The target was a YCII-related domain-containing protein from Mycoplasmatota.

Target sequence: MKTFIYQLKLDPRLYDNHAWTDEGKKAVECHYIRLKEDFEKGIIIHVGRTEDPTYDGFGIVVFNALSIEEAKAYMLDDPAVKGGQMTAKVFPYKQAFHQ

Starting nanobody, numbered sequentially along the chain: QVQLVESGGGLVQAGGSLRLSCAVSGRTSNLLALGWFRQAPGKEREFVAGIELSTGSTYVADSAKGRFTISRDNAKNSVYLQMDSLKPEDTALYYCAASNIGDWFLIVKEMFYDYWGQGTQVTVSS

Every structure and change in binding described here was predicted by computation, and none was measured.

## Trial 1: K109L and E110Y

Together, K109L and E110Y in the binder's CDR3 loop were predicted to make it bind the target better. K109 had hydrogen-bonded to and rested against target N17. Leucine gave up that bond but reached target Y15 and W20, aromatic residues that suit a nonpolar neighbour. E110 had made no lasting contact, whereas Y110 lay against target N17 and formed a backbone hydrogen bond with it.

The whole binder also shifted, bringing its E44 to target H18 and its Y59 to target P53, while its I101 and D103 lost contacts with target Y32. Neither substitution could be credited alone. Both entered the template, the best design so far and the basis for the next trial.

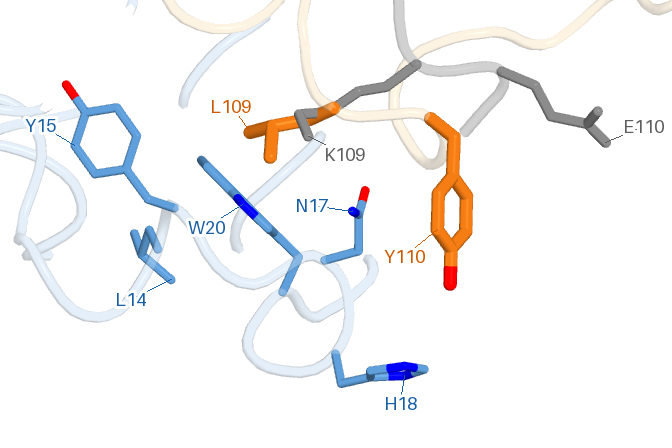
K109L and E110Y beside target Y15, N17 and W20, with old side chains in gray, new ones in orange and target residues in blue. Each close-up shows one of several predicted models, with close polar atoms joined by dashes; the text counts only contacts that most of the models share.

## Trial 2: F112G

For F112G in CDR3, predicted binding was far lower. The phenylalanine had rested on target W20 and K25, and with glycine there the binder could not be placed reliably. A large ring can cover both a tryptophan and the carbon chain of a lysine, so losing it probably removed an anchor. The template kept F112.

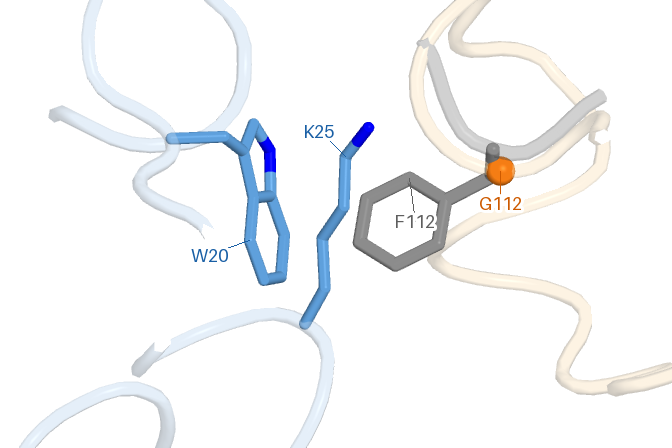
F112G with target W20 and K25.

## Trial 3: E52S and Y59D

When E52S and Y59D were applied in CDR2, binding was expected to weaken sharply. Binder E52 had formed a salt bridge with target R49, and binder Y59 had leaned on target E51 and P53. The variant had no dependable binding position. Serine removed the charge facing the arginine, while aspartate put an acid near a glutamate, and either could have hurt. Both were discarded.

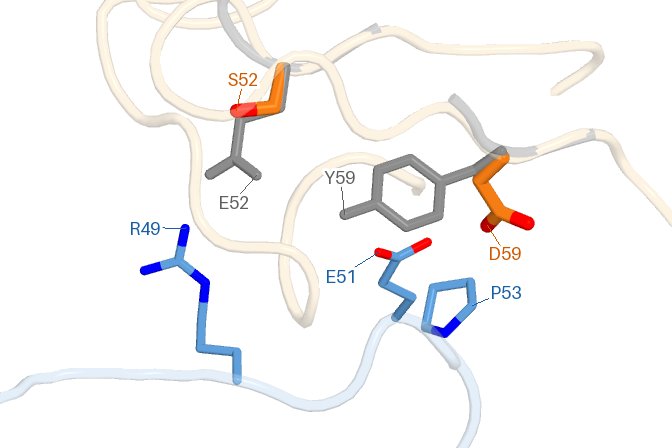
E52S and Y59D, overlaid on the template's pose, near target R49, E51 and P53.

## Trial 4: F105I and Y110F

Adding F105I and Y110F to CDR3 made modelled binding much weaker, and no convincing complex emerged. F105 had sat against the hydrophobic target residues L10 and M86. Y110 had held target N17 through packing and a backbone hydrogen bond, which phenylalanine could in principle preserve. That made the lost ring at 105 the likelier cause, though it was not tested alone. The template was unchanged.

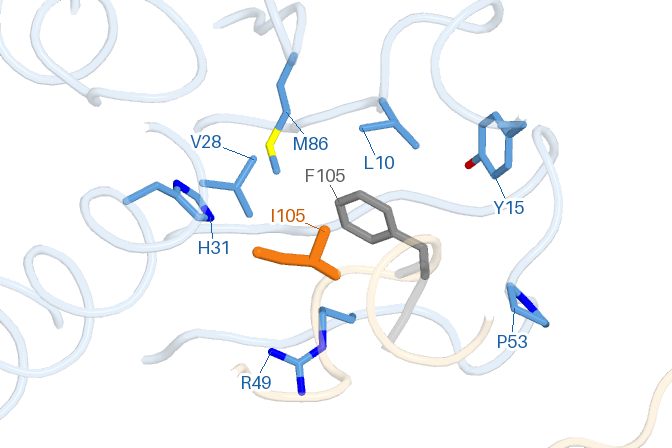
F105I, overlaid on the template's pose, among target residues including L10, V28 and M86.

## Trial 5: M111V

The M111V variant showed better predicted binding. In CDR3, M111 had touched target W20 and K25 and made backbone hydrogen bonds to target N17 and K25. Valine kept the W20 contact and the N17 bond, and added packing against N17. It let go of K25, as did the salt bridge from binder D114. This exchange did not obviously explain the gain, but V111 was carried forward.

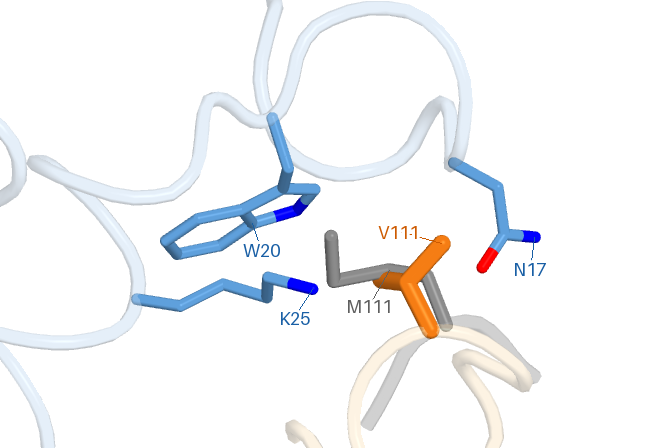
M111V with target N17, W20 and K25.

## Trial 6: W104Y and Y110P

Computed binding after W104Y and Y110P, both in CDR3, was weaker. W104 had lain against target R49 and P53; the smaller tyrosine kept R49 but traded P53 for target E51. P110 still touched target N17 but lost the backbone hydrogen bond, consistent with proline having no amide hydrogen to donate. Binder F105 also parted from target Y15. Either substitution could have contributed, and neither was kept.

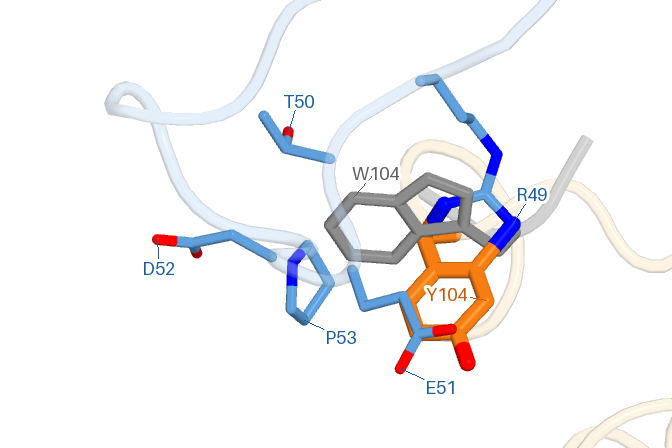
W104Y near target R49, E51 and P53.

## Trial 7: L106G

L106G in CDR3 was predicted to make the nanobody bind far worse, leaving its placement uncertain. The leucine had only grazed target V28, so direct contact did little to explain the drop. It may have supported the loop's shape, or glycine may have made the backbone too flexible. L106 stayed.

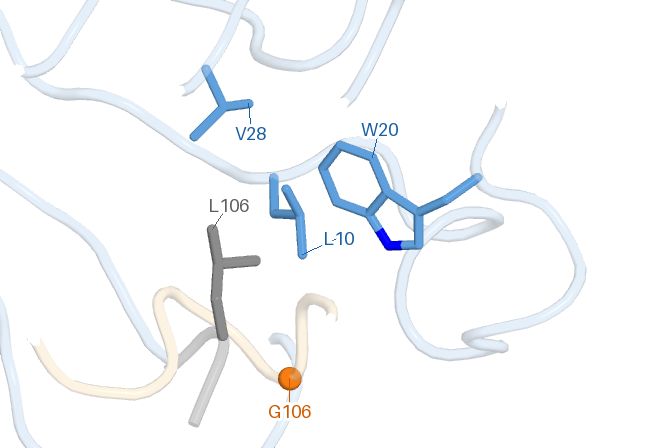
L106G with target L10, W20 and V28.

## Trial 8: N100H and I101L

For N100H and I101L, early in CDR3, predicted binding was higher. N100 had lacked a steady partner, and histidine just brushed target E29. Position 101 rested against that same glutamate whether it held isoleucine or leucine. Such small contact changes left the improvement largely unexplained. The pair joined the template.

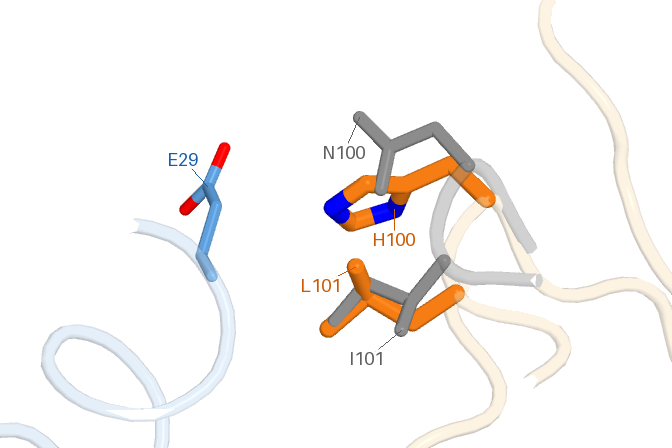
N100H and I101L beside target E29.

## Trial 9: W104Y and V111K

With W104Y and V111K applied, binding was expected to weaken greatly. In this template, W104 touched target R49, F58 and G59, whereas tyrosine reached only target R49 and E51. K111 retained the backbone hydrogen bonds to target N17 and K25 but lost valine's packing against target W20 and K25. Binder F105 again left target Y15.

Both variants containing W104Y had now fallen behind, suggesting that this surface preferred the broader tryptophan ring, though neither isolated it. The template stayed as it was.

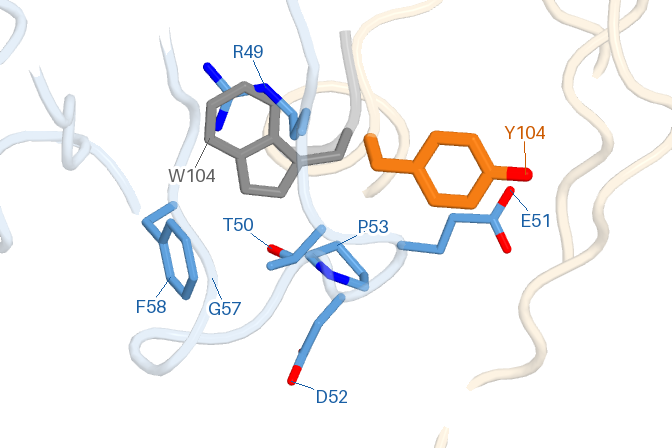
W104Y near target R49, E51 and F58.

## Trial 10: I107V and L109E

Adding I107V and L109E to CDR3 made computed binding far weaker, with no trustworthy bound arrangement. I107 had only skimmed target P53, while L109 had nestled against target Y15, N17 and W20. Placing a charge beside those aromatic rings was plausibly more costly than trimming a methyl group at 107. Neither substitution was retained.

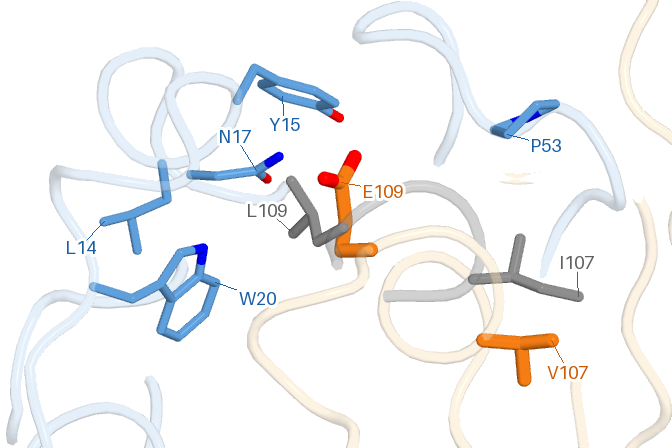
I107V and L109E with target Y15, N17, W20 and P53.

## Trial 11: V111I

The V111I variant showed essentially unchanged binding in the prediction. Like valine, isoleucine touched target N17, W20 and K25 and made backbone hydrogen bonds to N17 and K25, so there seemed to be room for the extra carbon. Binder W104 gained a hydrogen bond to target Y15, and binder F105 reached target W20, without a net benefit. The template kept valine.

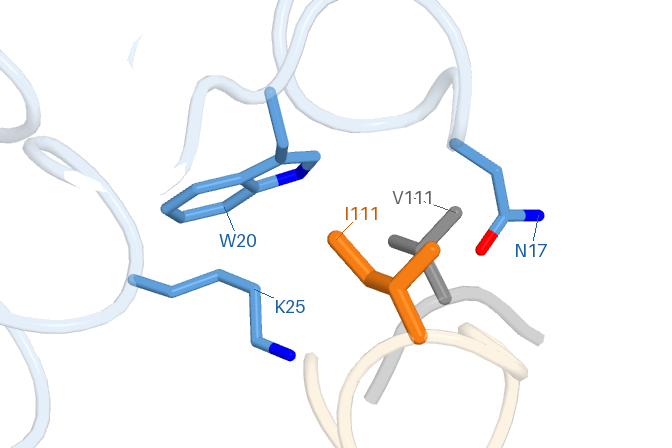
V111I with target N17, W20 and K25.

## Trial 12: S57R, L109I and F112I

Predicted binding after S57R, L109I and F112I was much weaker, and the binder found no well-defined position. S57 in CDR2 had hydrogen-bonded to target E51. In CDR3, L109 had touched target Y15, N17 and W20, and F112 had covered target W20 and K25. Arginine may have been too bulky despite its complementary charge, or the isoleucines may have fitted poorly around the tryptophan. All three were dropped.

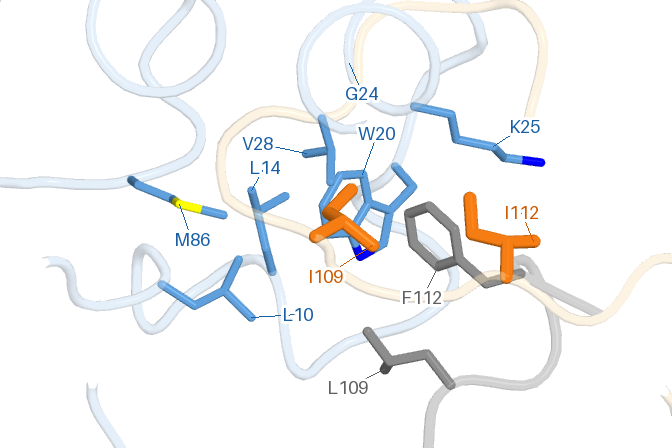
L109I and F112I, overlaid on the template's pose, near target L14, W20 and K25.

## Trial 13: L31V and D103S

L31V and D103S were predicted to leave binding about the same. Position 31 in CDR1 made no consistent target contact with either side chain. In CDR3, D103's salt bridge to target R49 gave way to a glancing touch from serine. Meanwhile, binder H100 gained a hydrogen bond to target E29, and binder W104 lost contact with target F58. The salt bridge thus appeared dispensable, or its loss was offset. The template did not change.

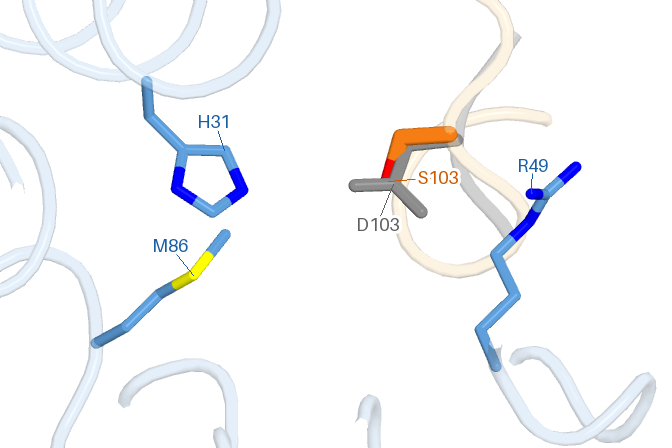
D103S with target H31, R49 and M86.

## Trial 14: L109K

For L109K, which restored the starting residue, modelled binding was far lower. Leucine had spanned target Y15, N17 and W20, but lysine touched only Y15. Other contacts went too: binder W104 with target F58, binder F105 with target Y15, and the backbone hydrogen bond from binder Y110 to target N17. This lone substitution showed that leucine mattered here, probably because its nonpolar fit helped seat the surrounding loop. L109 remained.

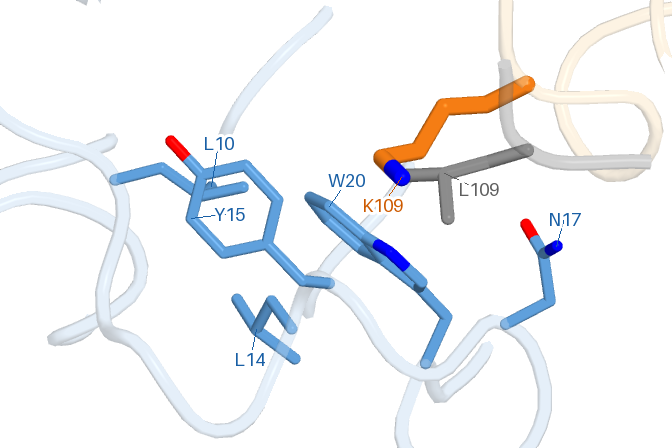
L109K near target Y15, N17 and W20.

## Trial 15: E52D, Y110P and V111K

When E52D, Y110P and V111K were applied, binding was expected to strengthen. In CDR2, the shorter D52 kept the salt bridge to target R49, though it sat near the like charge of target E51. P110 again touched target N17 without the backbone hydrogen bond. K111 gave up packing on target N17, but kept its backbone bonds and its contacts with target W20 and K25, and added a salt bridge to target D22.

Elsewhere, binder T55 gained a hydrogen bond to target E51, binder W104 reached target K9 and L10, and binder L109 left target Y15. Y110P and V111K had each fared poorly alongside W104Y, so their effects may have depended on context or been masked by that tyrosine. All three substitutions entered the template, with no way to divide the credit.

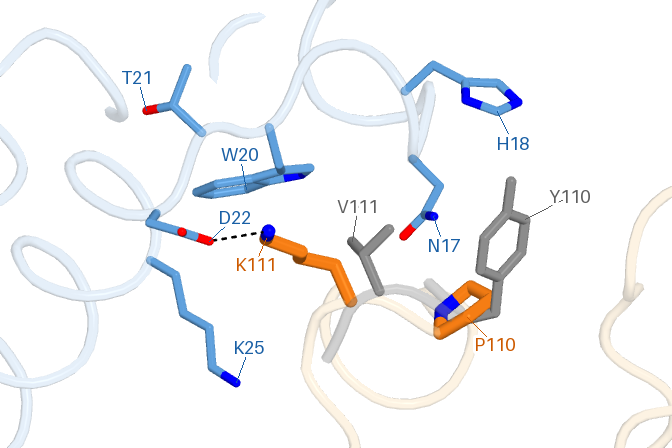
Y110P and V111K near target N17, W20, D22 and K25.

## Trial 16: K111L

Introducing K111L made predicted binding much weaker. Leucine preserved the backbone hydrogen bonds to target N17 and K25 and the packing against target W20 and K25, but could not pair with target D22. The salt bridge from binder D114 to target K25 also vanished. Since that bridge had been lost during an improvement in trial 5, the missing D22 pairing was the likelier cause. K111 was kept.

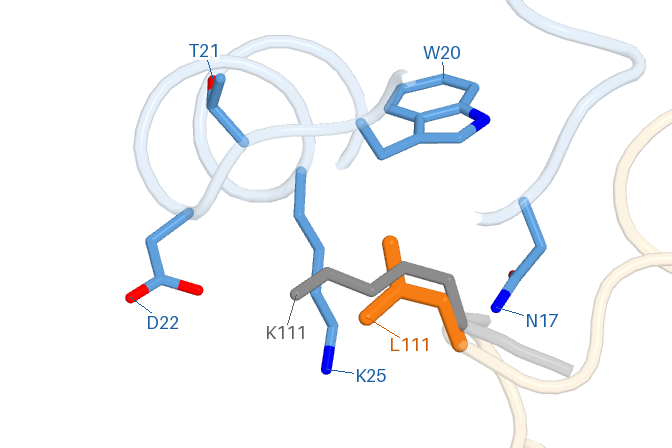
K111L near target N17, W20, D22 and K25.

## Trial 17: P110L and F112P

The P110L and F112P variant showed far poorer computed binding, and its position on the target was unresolved. P110 had rested on target N17, and F112 on target W20, K25 and V28. Proline at 112 both removed the aromatic ring and constrained the backbone. Harm from losing that ring would agree with trial 2, although P110L may have contributed. Both were set aside.

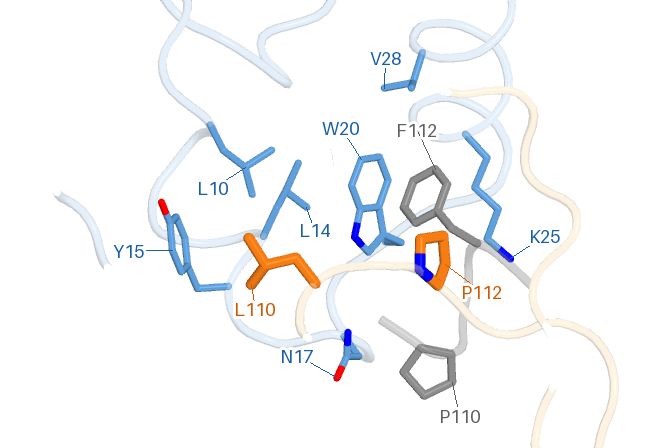
P110L and F112P near target N17, W20, K25 and V28.

## Trial 18: G102F and I107V

Binding after G102F and I107V in CDR3 was predicted to be far weaker, with no reliable complex. G102 had made a backbone hydrogen bond to target R49, and I107 had leaned on target P53. A bulky phenylalanine may have blocked the close approach that glycine allowed. However, I107V had also been part of the large drop in trial 10 and could not be cleared. Neither was adopted.

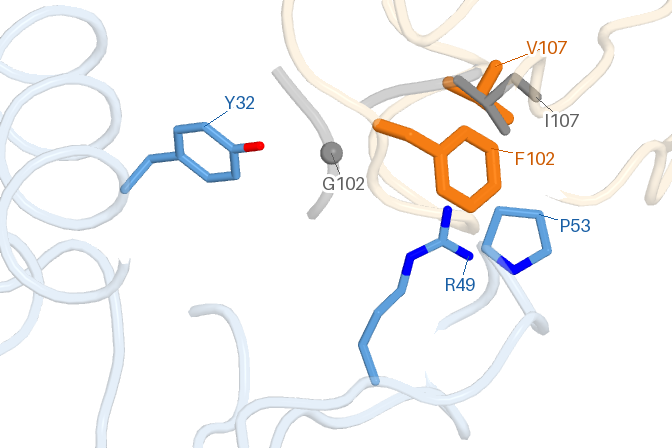
G102F and I107V, overlaid on the template's pose, with target Y32, R49 and P53.

## The final design

The best design was the template from trial 15, predicted to bind far better than the start and with a confidently modelled interface. It carried E52D, N100H, I101L, K109L, E110P and M111K.

Final sequence: QVQLVESGGGLVQAGGSLRLSCAVSGRTSNLLALGWFRQAPGKEREFVAGIDLSTGSTYVADSAKGRFTISRDNAKNSVYLQMDSLKPEDTALYYCAASHLGDWFLIVLPKFYDYWGQGTQVTVSS

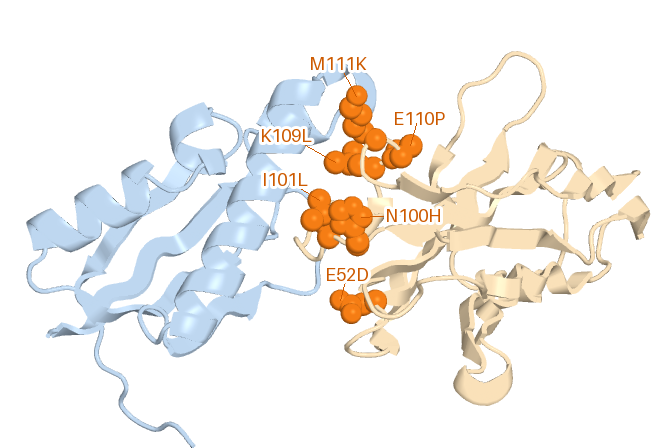
The whole final complex, with the target in pale blue, the binder in pale orange and side chains that differ from the start as orange spheres.

## What this target wants from a binder

The predictions favored a largely hydrophobic CDR3 with its aromatic rings intact. The clearest cases were phenylalanine at 112 and leucine at 109, both against target W20. With less direct evidence, they favored tryptophan at 104, spread across target L8 to L10, R49, P53 and G57 to G59, and phenylalanine at 105, against target L10, W20, V28 and M86.

Around this core, they favored lysine at 111, placed to reach target D22 while its backbone bonded to target N17 and K25. The best design also kept an acid at binder position 52 facing target R49, small hydroxyl side chains at 55 and 57 for target E51, and tyrosine at 59 against target P53. Binder positions 31 and 103 appeared more forgiving, and 110 could hold tyrosine or, in a suitable context, proline.

The predictions argued against a charge at binder position 109, glycine at 106 or 112, and leucine in place of K111. Combined substitutions also suggested avoiding bulk at 102, smaller side chains at 104, 105 or 107, and the joint loss of the acid at 52 and the ring at 59.